# Nanobody design against a Chloroflexota DUF2513 protein

The target is a DUF2513 domain-containing protein from Chloroflexota.

Target sequence: MKRYMALILEILRFTERQCGDEHMIQPPEIDGYTPRQVHYHVGLCGEAGYLHVQASSKRGEFFIQSLTWQGHEELDKHRNGARS

Starting nanobody, numbered sequentially like the target: EVQLQASGGGFVQPGGSLRLSCAASGYTDGIALMGWFRQAPGKEREFVSAINMRDGSRTYYADSVKGRFTISRDNSKNTVYLQMNSLRAEDTATYYCAPSLISIIDFSASWYDYWGQGTQVTVSS

Co-folded model of the target and the binder:
Amino acid sequence: MKRYMALILEILRFTERQCGDEHMIQPPEIDGYTPRQVHYHVGLCGEAGYLHVQASSKRGEFFIQSLTWQGHEELDKHRNGARS
Amino acid sequence: EVQLQASGGGFVQPGGSLRLSCAASGYTDGIALMGWFRQAPGKEREFVSAINMRDGSRTYYADSVKGRFTISRDNSKNTVYLQMNSLRAEDTATYYCAPSLISIIDFSASWYDYWGQGTQVTVSS
């Protein structure tokens, strides 16, 4: 399955917005990508150290817990460098 | 900073047509959706239409406007249009365009970050 950096970034942005207290967040439905693609990329985010992820293979469910320090740094690289 | 300029509003009779434009300038990398929202006095801002900026053929409409409004974009990806046909009095509102960096299908206004100047659409009763 192909890696899409745009999808990685959308998953990280979603997590930043949804990340509050210690809630387990379901992976989002992202327009233009299948649920299988999103699931694969959540896994890649975990492997890259961008997200804390909890998986349940028994039910096929994956939960996003939070951004890591590295995940925040990756988002910061892709923010607008100009002053808002 | 992204700047959005909505234009093309005006006064029109019921059954008439208007074409709104939304020009985005500044830093536009990472815009995933462009959305049109509208707000009538005393009401919450409501979703009207959205277009996926990666694939301009993927378009979405609120049920209240489906079949009457058409969203599109130019090839530069910096301007989005809303063609409004068969206008009704209930379409009277200030229309806003706004970007989202996340292509979330529920189209809630909470996913859209920057709200530019709106353009007034008034359909005479």

All structures and binding changes described here come from computation, not measurement.

## CDR3 against the target's helix and loop

Q: Is swapping the binder's isoleucine 104 to glutamate likely to harm binding?

A: Yes, it is likely harmful. Ile104, in CDR3, rests against target Phe14 and Pro28, and with glutamate no reliable complex emerges. A charge probably suits this nonpolar patch poorly. The starting design remains the current lead.

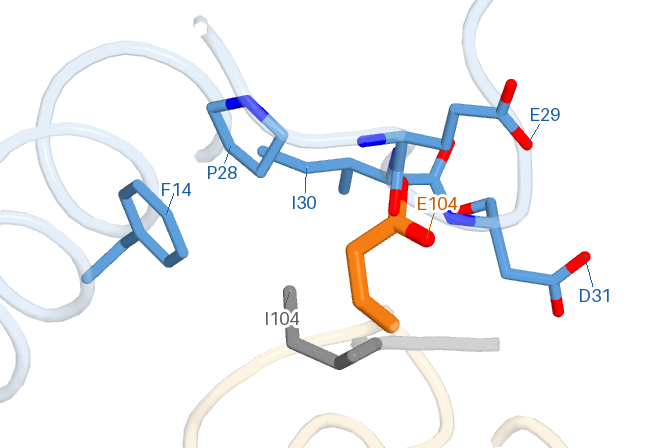
Isoleucine 104 to glutamate, overlaid on the earlier pose near target Phe14 and Pro28, with the old side chain gray, the new one orange and target residues blue. In every panel, a dashed line is a polar contact in that particular model; a bond that most other predictions lack is treated as absent in the text.

Q: Is serine 110 to lysine bad news for binding?

A: No, good news: predicted binding rises, and this becomes the current lead. Both residues hydrogen-bond to target Arg17 through their backbone. Binder Ile105 gains a backbone hydrogen bond with target Glu29, while binder Arg54 and Tyr60 lose some contacts. None of this clearly explains the gain.

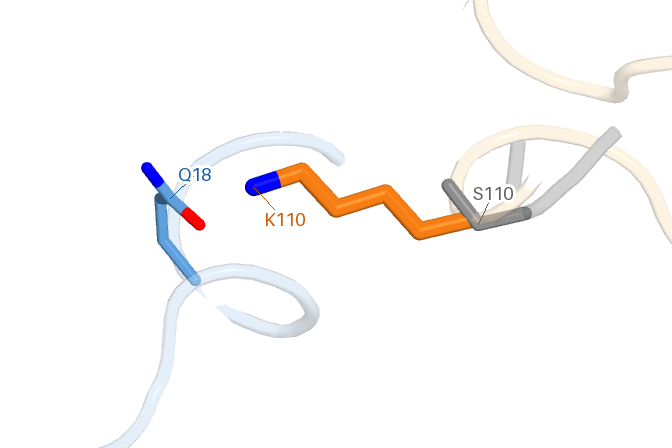
Serine 110 to lysine, with target Gln18.

Q: With isoleucine 104 to serine and isoleucine 105 to leucine, is the binder tighter or looser than the current lead?

A: Looser, by prediction, so both swaps are dropped. Ile104 covers target Phe14 and Pro28, and Ile105 lies along target Glu29, Ile30 and Asp31. The new design has no dependable pose. Small, polar serine is the likelier culprit, though the swaps are not separated here.

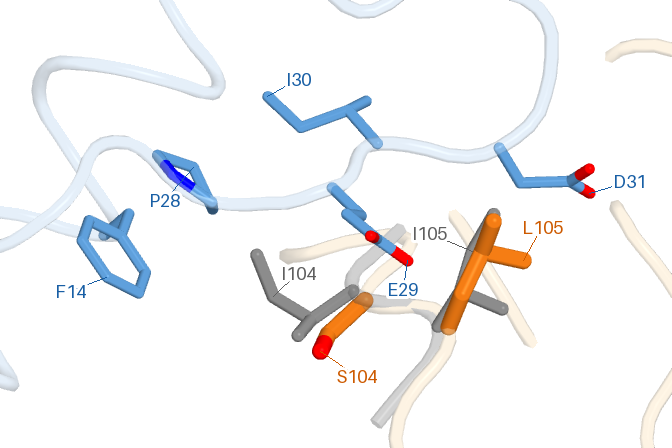
Isoleucine 104 to serine and isoleucine 105 to leucine, with target Phe14 and Pro28 through Asp31.

Q: Does isoleucine 102 to phenylalanine hurt binding?

A: No, it is predicted to help, and it joins the current lead. Like isoleucine, the ring lies against target Arg13 and Arg17, and its flat face may suit arginine better. Binder Leu101 gains a backbone hydrogen bond to Arg13 and Lys110 bonds to target Gln18, while binder Tyr27 leaves target Asn80.

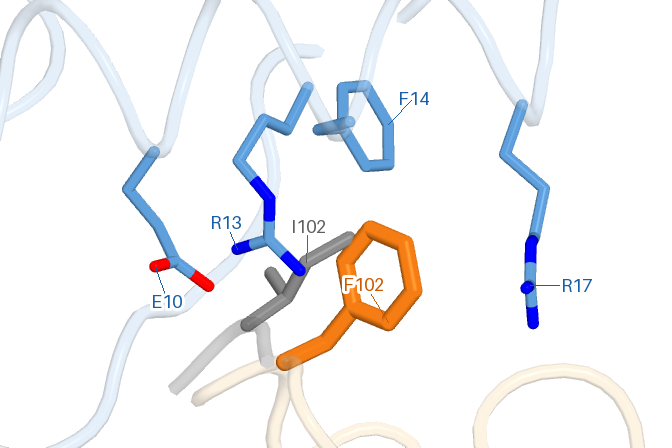
Isoleucine 102 to phenylalanine, with target Glu10, Arg13, Phe14 and Arg17.

Q: Does isoleucine 104 to valine improve the fit to the target?

A: No, computed binding is about unchanged. Valine, one carbon smaller, keeps target Pro28 but loses Phe14. Staying branched and nonpolar seems to be enough here. The current lead keeps isoleucine.

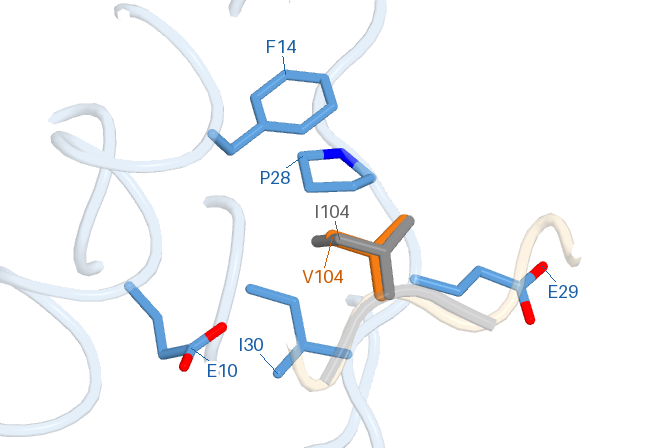
Isoleucine 104 to valine, with target Phe14, Pro28 and nearby residues.

Q: Are isoleucine 104 to tyrosine, isoleucine 105 to histidine and aspartate 113 to glutamine likely to be harmful together?

A: Yes, predicted binding falls sharply, and none is kept. The two isoleucines fit against target Phe14, Pro28, Glu29 and Asp31, and Asp113 forms a salt bridge with target Arg17. No convincing pose survives. Bulky rings may crowd the site and glutamine removes the charge, but their shares are unknown.

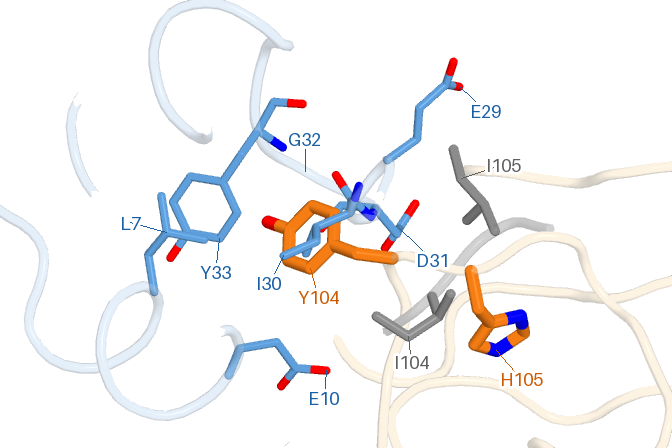
Isoleucine 104 to tyrosine and isoleucine 105 to histidine, overlaid on the earlier pose near target Glu10 and Glu29 through Tyr33.

## CDR1 and the flanks of CDR3

Q: Do tyrosine 27 to phenylalanine and isoleucine 105 to leucine spell trouble?

A: No, modelled binding rises, and both enter the current lead. Position 27, in CDR1, has no lasting target contact with either ring. Leu105 keeps the backbone bond to target Glu29 and the packing against Glu29 and Asp31, and adds Ile30. That nonpolar contact could explain the gain, although neither swap is tested alone.

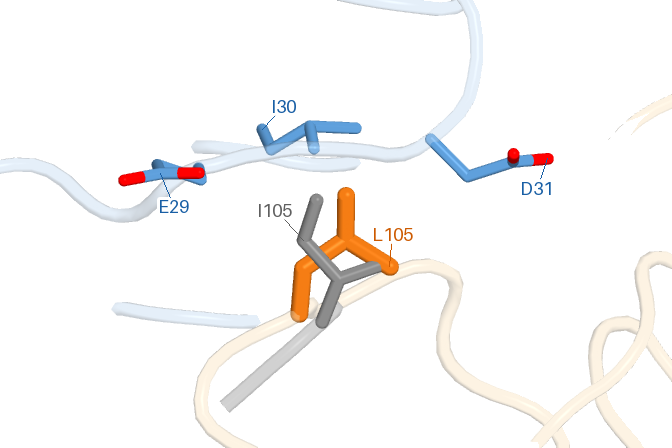
Isoleucine 105 to leucine, with target Glu29, Ile30 and Asp31.

Q: Does tyrosine 114 to tryptophan make a tighter or a looser binder?

A: Neither; predicted affinity roughly matches the current lead, which stays. Neither ring at this CDR3 position holds on to the target, so the extra surface apparently goes unused. Binder Arg58 slips off target Gly32.

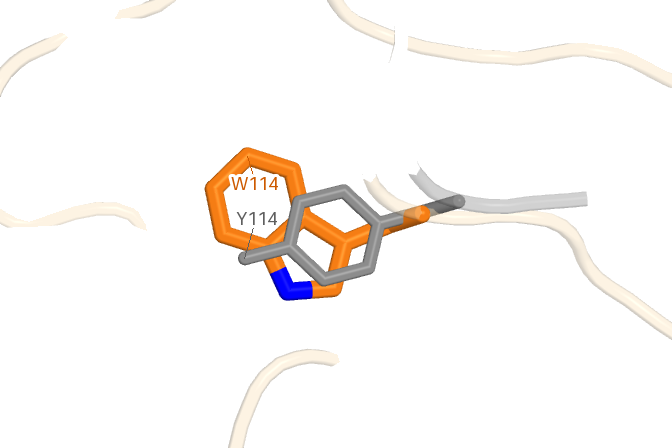
Tyrosine 114 to tryptophan, with no target residue close enough to draw.

Q: Does pairing threonine 28 to leucine with tyrosine 114 to tryptophan hurt binding?

A: No, computed binding is essentially unchanged, and the pair is set aside. Neither position makes steady target contact before or after, so the larger side chains seem to have nothing to bury against in this pose.

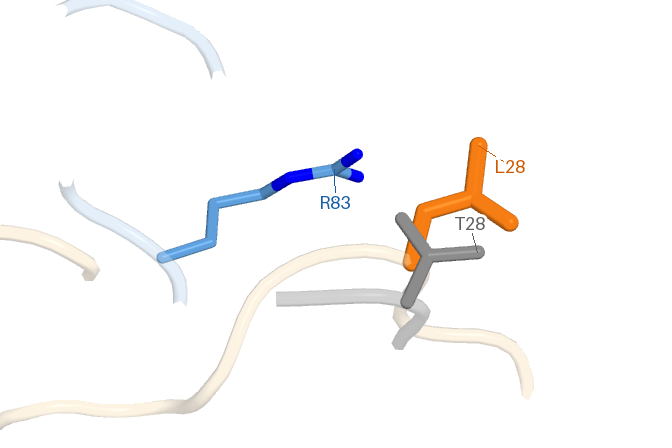
Threonine 28 to leucine, with target Arg83.

## Around the target's Asp31 and Phe14

Q: Do asparagine 52 to leucine, isoleucine 104 to threonine and aspartate 113 to isoleucine improve complementarity?

A: No, predicted binding worsens greatly, and all are discarded. Asn52, in CDR2, hydrogen-bonds to target Asp31, Ile104 touches target Phe14, Pro28 and Ile30, and Asp113 pairs with target Arg17. The complex can no longer be placed reliably. Each swap plausibly mismatches its site, making polar positions greasy and a greasy one more polar.

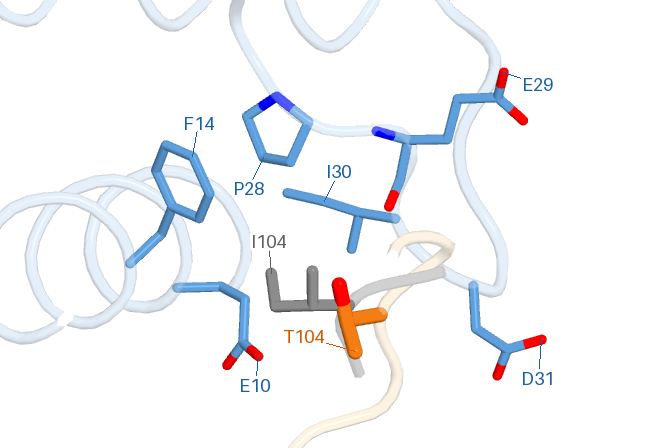
Isoleucine 104 to threonine, overlaid on the earlier pose near target Phe14 and Pro28 through Asp31.

Q: Are phenylalanine 102 to leucine and isoleucine 104 to valine likely to harm binding?

A: Yes, they are likely harmful, and the current lead stands. Leu102 keeps target Arg13 but loses Arg17, and binder Leu101 loses its bond to Arg13. Val104 holds target Phe14 and Pro28 but not Ile30. Since valine alone was neutral in an earlier lead, suspicion falls on the missing ring.

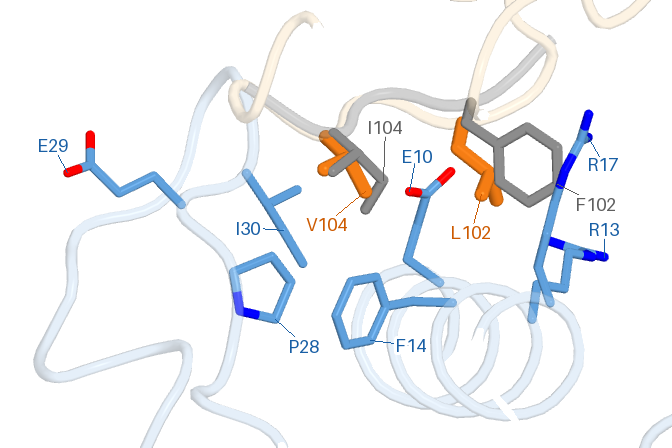
Phenylalanine 102 to leucine and isoleucine 104 to valine, with target Arg13, Phe14, Arg17 and Pro28.

Q: Is asparagine 52 to isoleucine bad news?

A: Yes, predicted binding suffers badly, so asparagine stays. Isoleucine still touches target Asp31 but cannot hydrogen-bond to it, which probably leaves the carboxylate short of a partner. Binder Leu33 also loses Asp31, and binder Arg58 loses target Gly32.

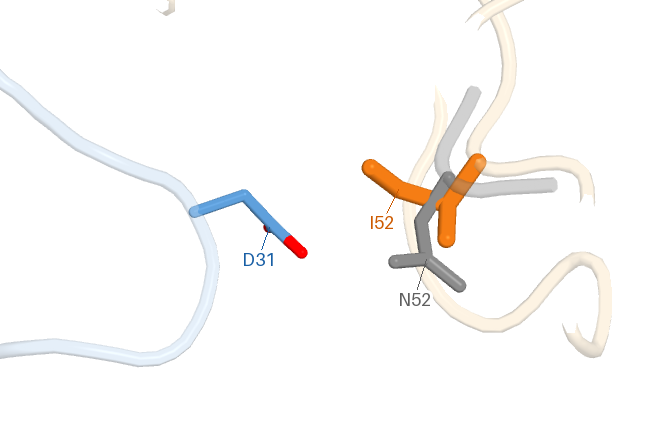
Asparagine 52 to isoleucine, with target Asp31.

Q: Do asparagine 52 to leucine, leucine 101 to methionine and isoleucine 104 to glycine tighten or loosen binding?

A: They are predicted to loosen it greatly, and none is retained. The original residues bond to target Asp31, bond to Arg13 through the backbone, and cover the Phe14 patch, respectively. The new design finds no trustworthy pose. Losing both the amide at 52 and the side chain at 104 is a plausible cause; methionine's effect is unknown.

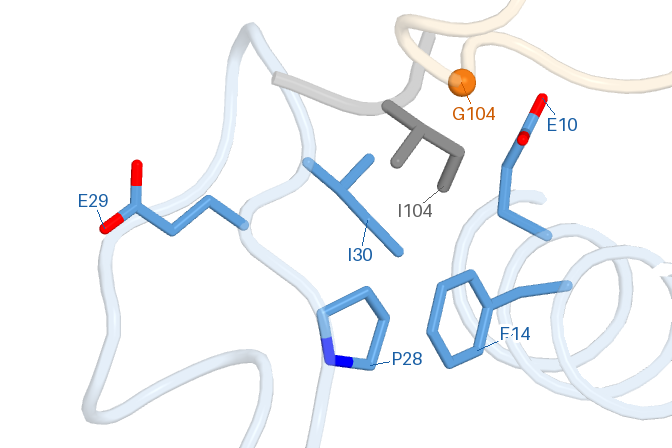
Isoleucine 104 to glycine, with target Phe14, Pro28 and nearby residues.

Q: Do leucine 33 to serine, serine 103 to threonine and aspartate 113 to glycine hurt binding?

A: Yes, they hurt modelled binding severely and are left behind. Position 33, in CDR1, loses its contact with target Asp31, and Gly113 gives up the salt bridge to target Arg17. Thr103 keeps the backbone bonds to target Glu10 and Asp31 and adds a side-chain bond to Glu10. The lost salt bridge is a reasonable suspect, but it is not isolated.

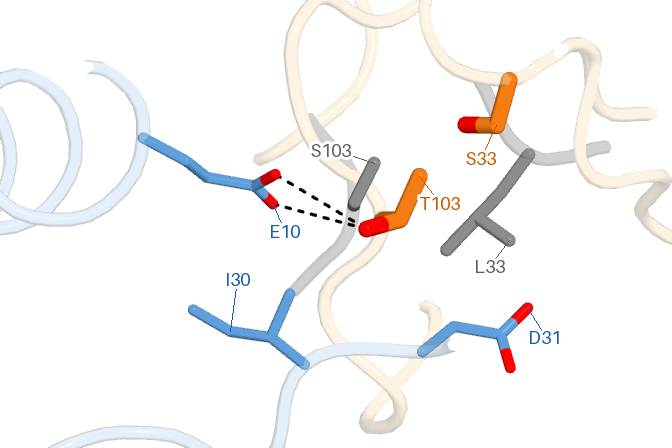
Serine 103 to threonine and leucine 33 to serine, with target Glu10, Ile30 and Asp31.

## CDR1 and the neighbouring loops

Q: Do threonine 28 to leucine, leucine 33 to arginine and tyrosine 114 to tryptophan improve complementarity?

A: Yes, predicted binding improves, making this the current lead. The pose shifts, and two formerly idle positions engage. Leu28 rests on target His78 and bonds through its backbone to Asn80, while Trp114 lies against Asn80 and bonds to the backbone of target Ala82. Binder Asp29 now meets target Leu9 and His78 and forms a salt bridge with Arg13. Binder Leu101's bond to Arg13 and CDR3's contacts with target Ile30 are lost.

The swaps at 28 and 114 were neutral without Arg33, so arginine appears to tip the balance. Yet it gives up leucine's contact with target Asp31 and makes no steady one of its own, so its role may be indirect.

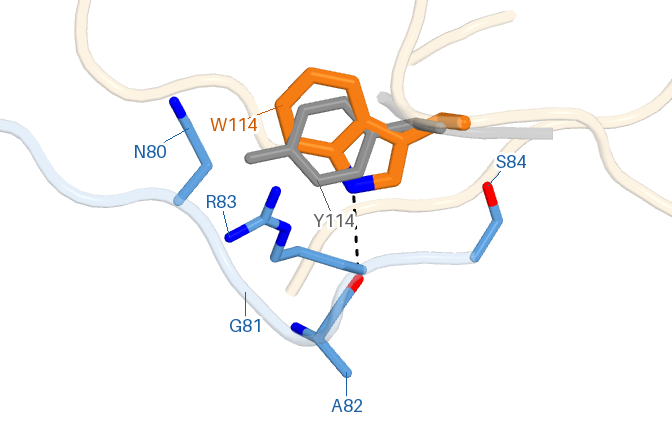
Tyrosine 114 to tryptophan, with the old binder overlaid on the new pose beside target Asn80 through Ser84.

Q: Are phenylalanine 27 to methionine, aspartate 29 to arginine and asparagine 52 to tyrosine likely to be harmful?

A: Yes, the predicted loss is large, and the current lead is unchanged. Phe27 only grazes target Asn80, and methionine makes no lasting contact. Arg29 loses all of aspartate's contacts, perhaps repelled by target Arg13. Tyr52 touches target Asp31 without asparagine's hydrogen bonds. The pose shifts, separating binder Leu28 from target His78 and Asn80, and binder Arg54 from target Glu10.

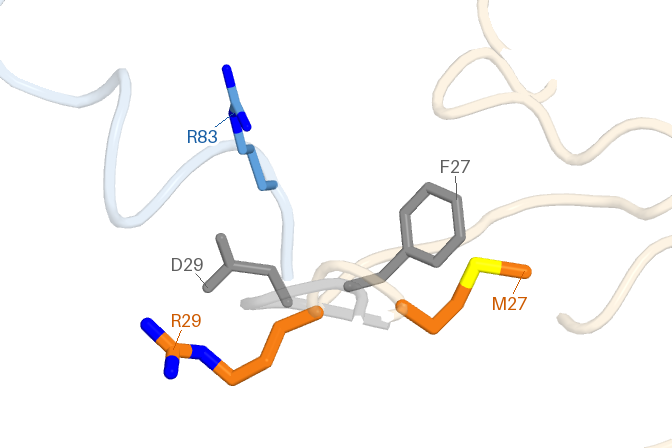
Aspartate 29 to arginine and phenylalanine 27 to methionine, with the old binder overlaid on the new pose near target Arg83.

## The whole interface

The best design carries Phe27, Leu28, Arg33, Phe102, Leu105, Lys110 and Trp114. It is predicted to bind far better than the start, with a confidently modelled interface.

Final sequence: EVQLQASGGGFVQPGGSLRLSCAASGFLDGIARMGWFRQAPGKEREFVSAINMRDGSRTYYADSVKGRFTISRDNSKNTVYLQMNSLRAEDTATYYCAPSLFSILDFSAKWYDWWGQGTQVTVSS

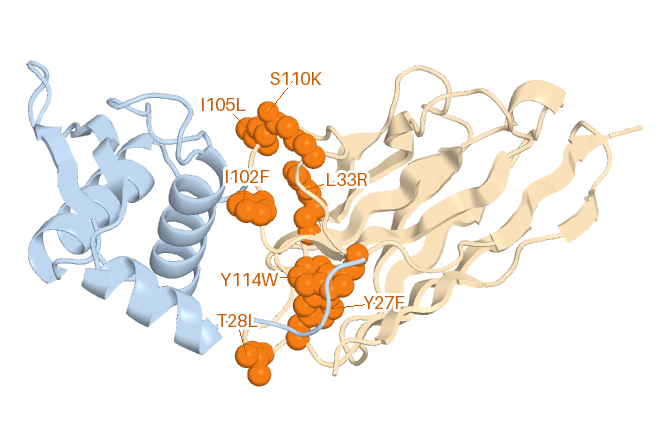
The final complex, with the target pale blue, the binder pale orange and side chains that differ from the start as orange spheres.

Q: What does this target want from a binder?

A: The predictions favor polar partners around target Asp31, above all binder Asn52, supported by Arg58, Tyr60 and the backbone of Ser103. They favor complementary charges too: binder Asp29 with target Arg13, Asp113 with Arg17, and Arg54 with Glu10.

For packing, they favor an aromatic ring at binder position 102 against target Arg13, Phe14 and Arg17, with Trp111 alongside. Position 104 suits isoleucine, or valine, over target Phe14 and Pro28, and leucine fits at 105 along target Glu29 and Asp31. Binder Leu28 and Trp114 extend the interface to target His78 through Ala82, but only in company with Arg33. Lys110 is favored for unclear reasons.

They argue against a greasy or bulky replacement for Asn52 and a charge at 104. Polar or tiny residues at 104, loss of the acid at 113 and a reversed charge at 29 also look risky, though these appear only alongside other swaps.